The target was a small protein with a cold shock domain (CSD), a fold known for binding single-stranded nucleic acids. The site was mainly a β-sheet face with exposed aromatic side chains, bordered by lysine-bearing loops.

Target sequence: MSINGKVKWFNPTKGYGFIAREDSEKDVFVHSSAVQEANLELNEGDQISFDITETPKGNSAINLQKN

Starting antibody Fv: VH: EVQLVESGGGLVQPGGSLRLSCAASGFTFSFFFMNWVRQAPGKGLEWVGEIITYLDLVTTHYAESVKGRFTISRDDSKNSLYLQMNSLKTEDTAVYYCARLGDDGYGGNEAEWLTAPWGQGTTVTVSS VL: DIVMTQTPLSLSVTPGQPASISCKSSQSVATFGGDPMLNWVLQKPGQSPQRLIYEGSNRASGVPDRFSGSGSGTDFTLKISRVEAEDVGVYYCMQSRGDPTFGQGTKLEIK

Structure prediction before any mutation:
Amino acid sequence: MSINGKVKWFNPTKGYGFIAREDSEKDVFVHSSAVQEANLELNEGDQISFDITETPKGNSAINLQKN
Amino acid sequence: EVQLVESGGGLVQPGGSLRLSCAASGFTFSFFFMNWVRQAPGKGLEWVGEIITYLDLVTTHYAESVKGRFTISRDDSKNSLYLQMNSLKTEDTAVYYCARLGDDGYGGNEAEWLTAPWGQGTTVTVSS
Amino acid sequence: DIVMTQTPLSLSVTPGQPASISCKSSQSVATFGGDPMLNWVLQKPGQSPQRLIYEGSNRASGVPDRFSGSGSGTDFTLKISRVEAEDVGVYYCMQSRGDPTFGQGTKLEIK
């Protein structure tokens, strides 16, 4: 269900970034809309938990929580 | 056949404006981030800006050298990308390319995802 | 910003001989699916750029297997096992973490 990971990078000006997942070698995309909805600021190295949603383009992280 | 075709370049005086267009075909345009990259005469490649789409959200981001002067837009119904350039300077003289740079984290189907097309470029000359 | 530094900036190679181009980044290049978001782009004389290598080591469609990419973290290499006349041009590495940045380019010529 909820997945743990570490923020690889997030650029608030571009409005997206990537999270390194503990459960996979593949990073997951995160959009600023999910960050704003969670009322967070993401910095490289932050430990977070999240869910994955599928979009037409691929997977995206949602329901973010800082650990 | 994936193609990107730029147009709208030309000669313009400092302080002038130009609008570049990029017509896309052969891929699902609306699924991809799009970029403008430029190359000044005899120089290397310089990223200009990016337009990012996620679901129905559209955002733009620019190199510091063009911020406030250049605006990227797109019309997904026309498979077209645009670059509006205002307050042009001589240092904006370059060939301008539209491109997919292959950094879209969650691209389209495998065939579309594996392509990273560049256009042929359109030349902008800013001089008195 | 991540600065990409290429060496050498110019190569002159006898046909049939190998060539190697180094690209070093000022900080670790972001990964996607475990592979680095590091590309190699070739601009042949009078042409627009074309991608050769994506995700550090994968050849783009139509790229001959004499081209290979390797590396991780901050150190990346493009190798051409046997240089041919059609390989002339300027080679750029590019990373796409945040704002894309390009190396300065390496001009490859035949001697």

H: and L: mark the binder's heavy and light chains, while unprefixed residues belong to the target. Numbering is sequential along each chain. All structures and outcomes here were computed, and none was checked at the bench.

In the starting model, H:Phe33, H:Tyr54 and H:Tyr106 gathered around Phe29, and H:Glu50 formed a salt bridge with Lys14. Each design was compared with the template, meaning the best design so far, beginning with this Fv.

## Design 1: CDR-L1 and CDR-L3

L:G33A + L:G98P decreased predicted affinity. L:Gly33 had made no stable contact, whereas the backbone of L:Gly98 had hydrogen-bonded to Lys14. The variant had no reliable pose, so its contacts could not be assessed. Proline restricts the backbone and may have distorted that hydrogen bond, although the alanine could also have contributed.

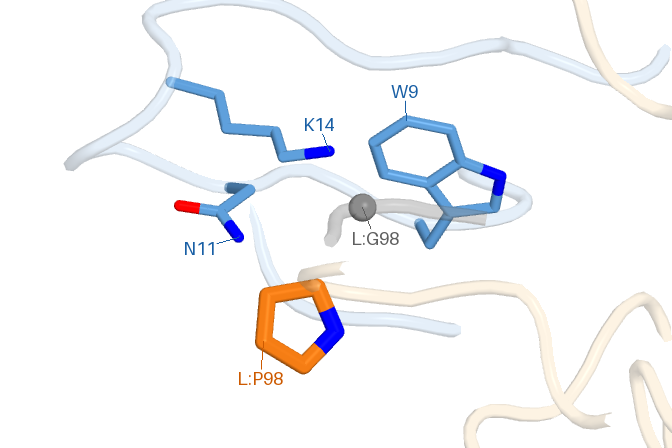
L:G98P near Trp9, Asn11 and Lys14, with the old side chain gray, the new one orange and target residues blue. These views use one predicted model apiece and draw its polar contacts as dashes; the discussion ignores those that don't recur across predictions.

## Design 2: CDR-H2 and both CDR3 loops

Predicted affinity decreased with H:Y54M + H:G107N + L:R97K. H:Tyr54 had packed against Phe29, His31 and Ser60, also hydrogen-bonding to the serine. L:Arg97 had rested on Trp9 and paired with Glu44, while H:Gly107 only grazed Lys57 and Gly58. Methionine lacks tyrosine's ring and hydroxyl, a plausible cost, but the new pose was too uncertain to confirm this.

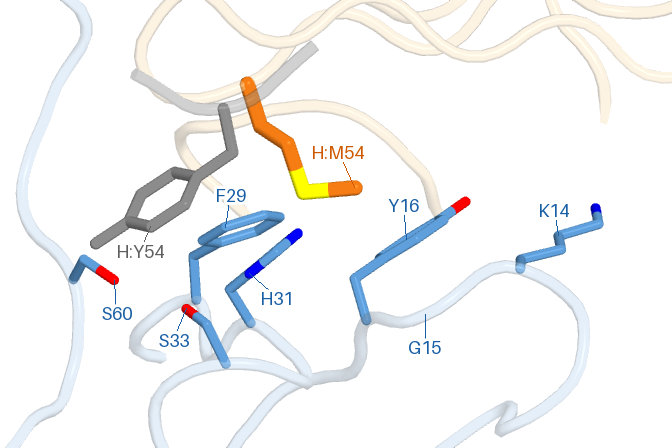
H:Y54M beside Tyr16, Phe29, His31 and Ser60.

## Design 3: CDR-H1 and CDR-H2

With H:F32L + H:Y54T, predicted affinity decreased. No dependable binding mode emerged. Since H:Phe32 had no persistent target contact, suspicion fell on H:Y54T: threonine keeps a hydroxyl but is probably too short to span Phe29, His31 and Ser60.

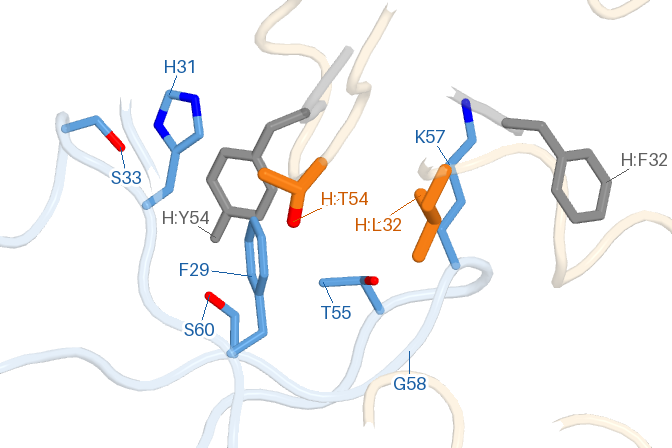
H:F32L + H:Y54T with Phe29, His31, Lys57 and Ser60.

## Design 4: Polar edits in the heavy chain

H:F33S + H:T53E + H:Y54T brought a decrease in predicted affinity. H:Phe33 had lain against Tyr16 and Phe29, and H:Thr53 had brushed Lys57. The variant could not be placed with confidence. Any attraction between the new glutamate and Lys57 apparently failed to offset losing two rings from the aromatic cluster.

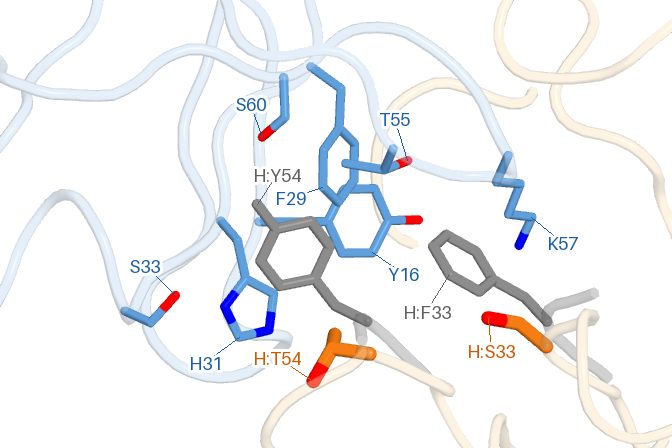
H:F33S + H:Y54T near Tyr16, Phe29 and His31, with the variant overlaid on the template's pose.

## Design 5: Two tyrosines

The pair H:Y54T + H:Y106Q decreased predicted affinity. In CDR-H3, H:Tyr106 had contacted Phe29, Lys57 and Gly58, so both edits removed an aromatic partner of Phe29. Smaller polar side chains probably covered it poorly, though the resulting geometry was unresolved.

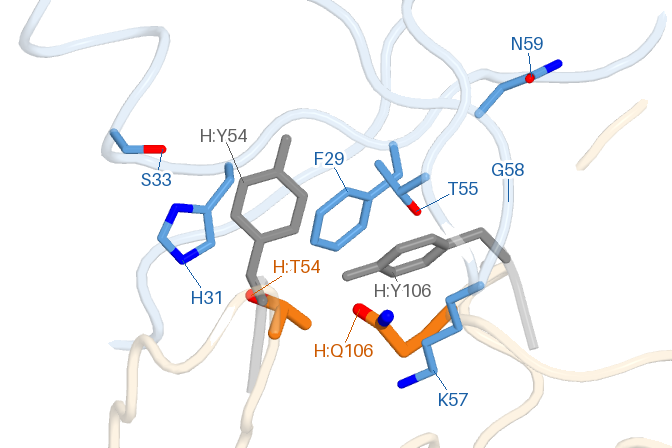
H:Y54T + H:Y106Q superimposed on the template's pose, beside Phe29, His31 and Lys57.

## Design 6: CDR-H2 and CDR-L1

H:I52Q + L:G33W left predicted affinity about the same. H:Ile52 had packed against Lys14 and Tyr16; glutamine kept the Tyr16 contact and hydrogen-bonded to the Lys14 backbone. L:Trp33 reached Lys8 and Ala20, and other light-chain contacts formed with Trp9, Asn11 and Lys14. However, H:Glu50 lost its salt bridge, perhaps offsetting these gains. The starting Fv remained the template.

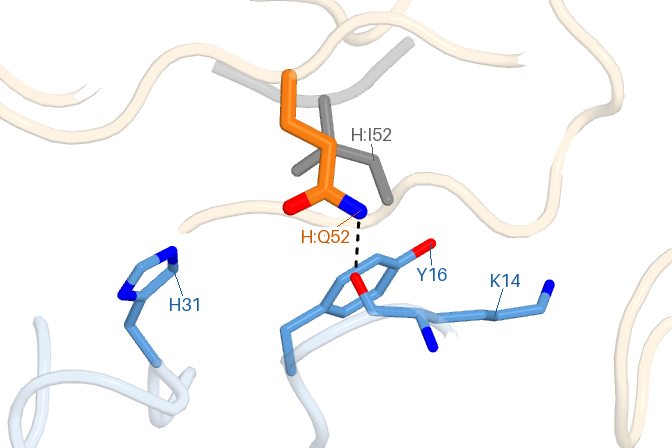
H:I52Q with Lys14, Tyr16 and His31.

## Design 7: Both CDR3 loops

Predicted affinity increased with H:Y106W + L:R97Y. H:Trp106 retained packing against Phe29 and Lys57 but not Gly58, and H:Asp104 gained contact with Tyr16. L:Tyr97 rested against Asn11, giving up arginine's Trp9 contact and Glu44 salt bridge. The larger indole may have covered Phe29 better, but neither edit was tested alone. This design became the template.

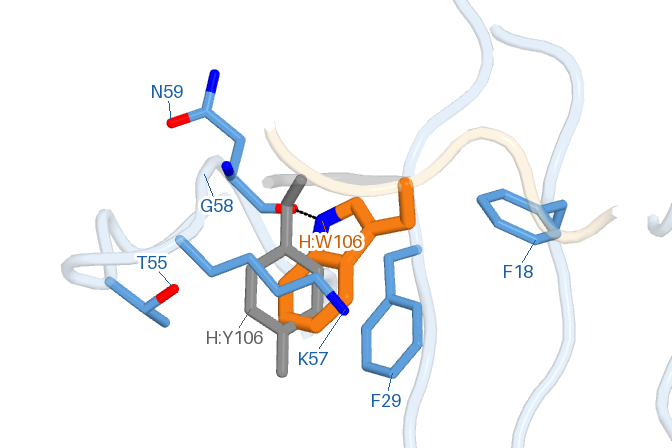
H:Y106W among Phe18, Phe29 and Lys57.

## Design 8: Two CDR-H3 glycines

After H:G102Q + H:G108W, predicted affinity was essentially unchanged. Neither glycine had engaged the target steadily, nor did H:Gln102. H:Trp108 lay against Lys57 and Gly58 and hydrogen-bonded to the Lys57 backbone. Packing appeared elsewhere at Pro56, Thr13 and Trp9, while H:Asp104 left Tyr16. The added contacts did not explain the flat result, and the template stayed.

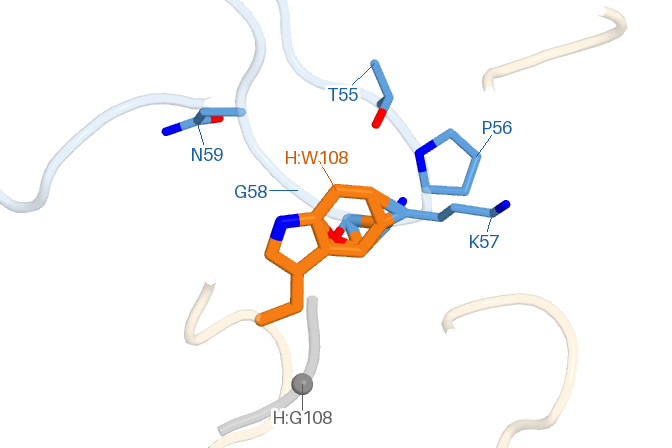
H:G108W beside Pro56, Lys57 and Gly58.

## Design 9: Charges in CDR-H2

H:E50A + H:L55D sharply decreased predicted affinity. H:Glu50 had paired with Lys14 and H:Leu55 had packed against Thr55; the variant gave no trustworthy pose. Design 6 had lost that salt bridge without net harm, so placing a charge at the leucine's packing site may have mattered too.

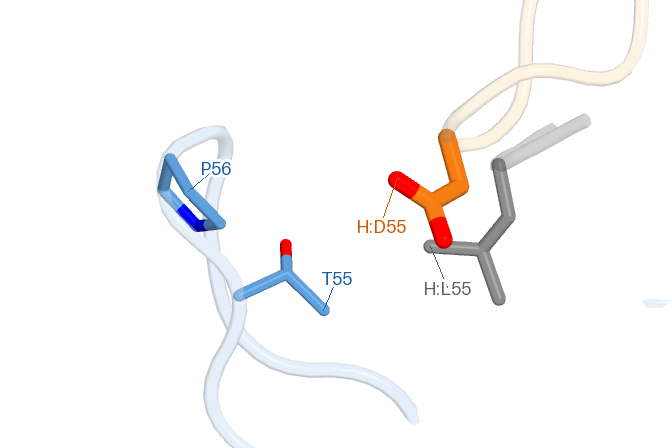
H:L55D next to Thr55 and Pro56.

## Design 10: Larger side chains in CDR-H3

H:G105R + H:G108W increased predicted affinity. H:Arg105 only skimmed Phe18, as glycine had. H:Trp108 packed against Lys57 and Gly58 and hydrogen-bonded to the backbones of Pro56 and Lys57. H:Asp103 gained a salt bridge with Lys14, H:Tyr54 reached Thr55 and H:His61 reached Thr13, while H:Asp104 lost Tyr16.

Because the same tryptophan brought no net gain in design 8, its companion edit probably mattered, perhaps by shaping the loop. Both edits were carried forward.

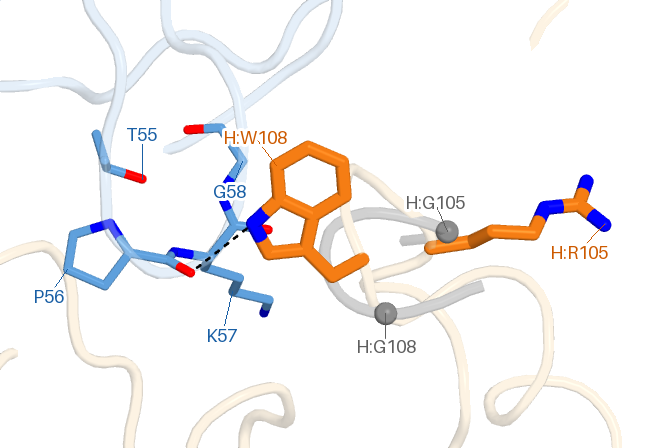
H:G105R + H:G108W with the target segment from Thr55 to Gly58.

## Design 11: Branched side chains

Predicted affinity decreased greatly with H:Y54V + L:M37L. H:Tyr54 had been touching Phe29, His31, Thr55 and Ser60, and L:Met37 in CDR-L1 had leaned on Trp9. No convincing pose remained. Valine offers neither tyrosine's reach nor its hydrogen bond, and leucine may have fitted Trp9 less well than flexible methionine.

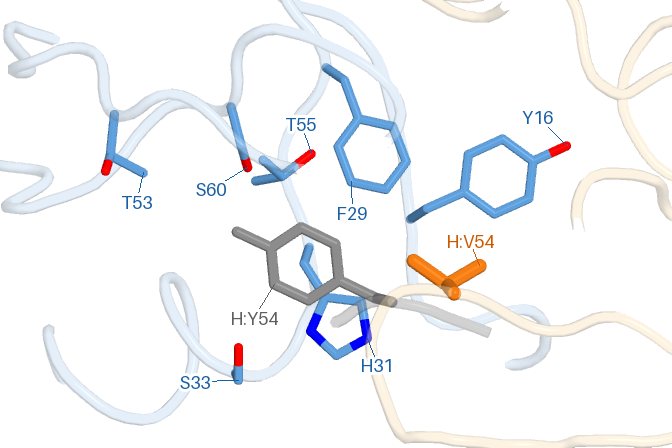
H:Y54V facing Phe29, His31, Thr55 and Ser60.

## Design 12: Two heavy-chain aromatics

H:F32D + H:Y54L produced a large decrease in predicted affinity. H:Phe32 had only slight contact with Lys57, compared with the extensive packing of H:Tyr54. The variant's placement was uncertain, but the result suggested that hydrophobic bulk alone could not replace that tyrosine.

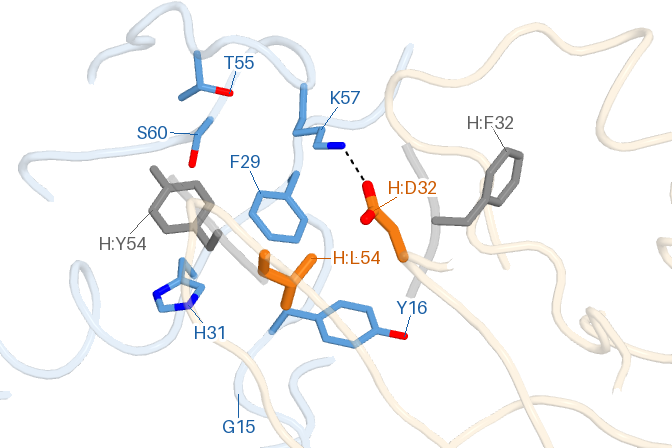
H:F32D + H:Y54L near Phe29, His31, Lys57 and Ser60.

## Design 13: CDR-H1 and CDR-H3

With H:F31S + H:F32I + H:E110D, predicted affinity decreased steeply. H:Phe31 had held Lys57 through packing and a backbone hydrogen bond. Serine scarcely reached it, although H:Ile32 now packed there. The shorter H:Asp110 lost glutamate's faint contact with Lys26.

Elsewhere, L:Asp99 replaced H:Asp103 as a partner of Lys14, and new contacts at Phe18 and Asn59 accompanied losses at Thr55 and Thr13. Removing the H:Phe31 ring was a plausible cause, but was not isolated. The template was kept.

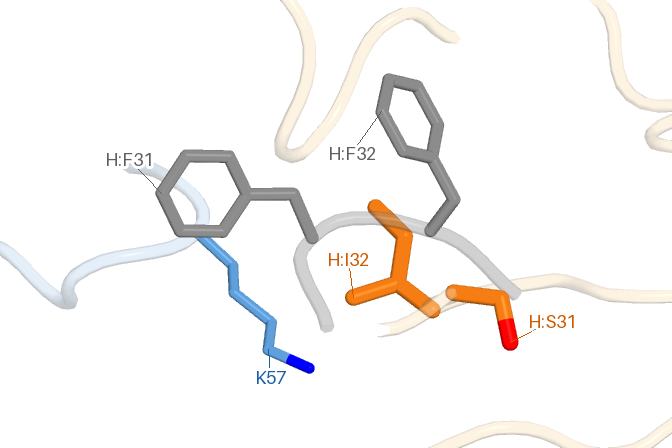
H:F31S + H:F32I around Lys57, with the template overlaid on the new pose.

## Design 14: Light-chain tyrosines

L:F32Y + L:P100Y gave an increase in predicted affinity. In CDR-L1, L:Tyr32 kept the Trp9 packing, lost Phe18 and added a hydrogen bond to Asn11. In CDR-L3, L:Tyr100 packed against and hydrogen-bonded to Lys14, which proline had hardly touched. H:Asp104 and H:Asn109 also engaged Lys57, while H:Trp108 and H:His61 shed some contacts. Rings with polar tips plausibly suited this mixed aromatic and polar edge, and both joined the template.

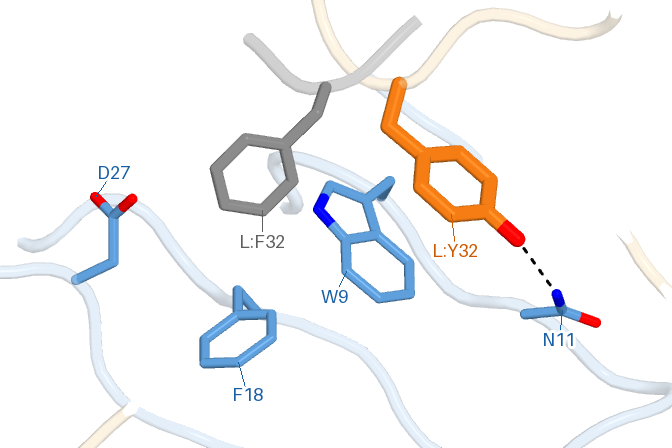
L:F32Y with Trp9, Asn11, Phe18 and Asp27.

## Design 15: CDR-H3 and CDR-L1

Predicted affinity increased after H:G102Q + H:W113Y + L:P36F. None of the replaced residues had made a lasting target contact. H:Tyr113 now packed against Lys57, H:Gln102 grazed Tyr16, and L:Phe36 remained unengaged. Packing was gained elsewhere at Thr13, Phe18 and Glu54, but H:Glu50 and H:Asp103 lost their salt bridges to Lys14, and H:Asp104 its hydrogen bond to Lys57. Better packing may have outweighed those polar losses. All three edits were retained.

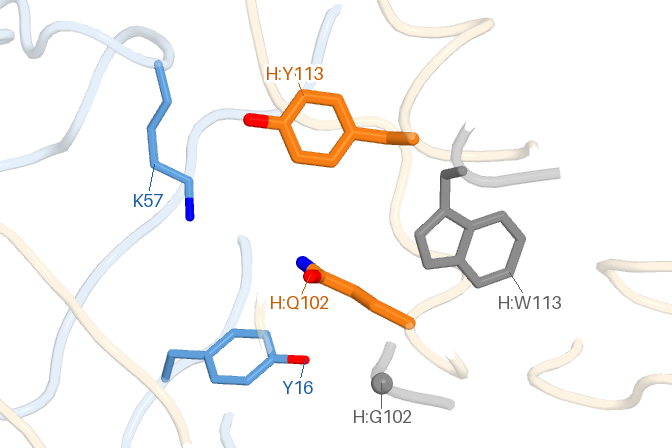
H:G102Q + H:W113Y beside Tyr16 and Lys57.

## The resulting binder

Design 15 was the best overall, with a large increase in predicted affinity over the start. It combined the edits of designs 7, 10, 14 and 15.

Final sequence: VH: EVQLVESGGGLVQPGGSLRLSCAASGFTFSFFFMNWVRQAPGKGLEWVGEIITYLDLVTTHYAESVKGRFTISRDDSKNSLYLQMNSLKTEDTAVYYCARLQDDRWGWNEAEYLTAPWGQGTTVTVSS VL: DIVMTQTPLSLSVTPGQPASISCKSSQSVATYGGDFMLNWVLQKPGQSPQRLIYEGSNRASGVPDRFSGSGSGTDFTLKISRVEAEDVGVYYCMQSYGDYTFGQGTKLEIK

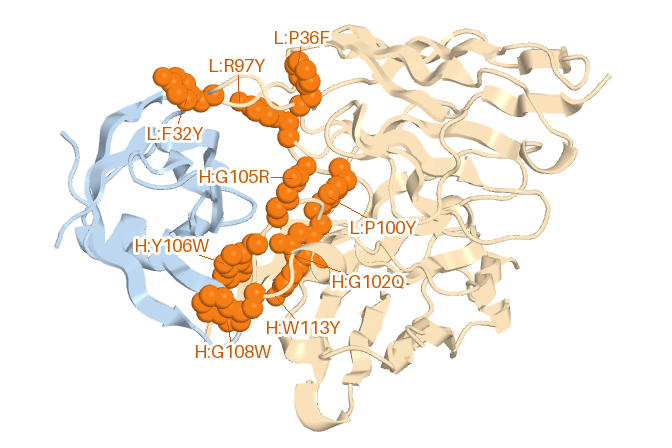
The final complex, with the target pale blue, the binder pale orange and side chains that differ from the start as orange spheres.

The predictions favored meeting this target's aromatic face with aromatic side chains: H:Phe33 against Tyr16 and Phe29, H:Trp106 against Phe18 and Phe29, and H:Tyr54 across Phe29 and His31 with a hydrogen bond to Ser60. They also favored rings along the lysines, whose long aliphatic stems offer packing surface. H:Phe31, H:Trp108 and H:Tyr113 surrounded Lys57, and L:Tyr100 lay against Lys14.

At the edges, the preferred model used polar groups. L:Tyr32 had shifted to Lys6 and Lys8, L:Tyr97 hydrogen-bonded to Asn11 and Glu44, and H:Glu110 and L:Asp35 formed salt bridges with Lys26 and Lys8, respectively. Salt bridges to Lys14 appeared dispensable.

The clearest thing to avoid was a nonaromatic residue in place of H:Tyr54: every such design decreased predicted affinity, although each carried other edits. With less evidence, the predictions also disfavored combinations that shrank H:Phe31 or H:Phe33, put a charge at H:Leu55, or replaced L:Gly98 with proline.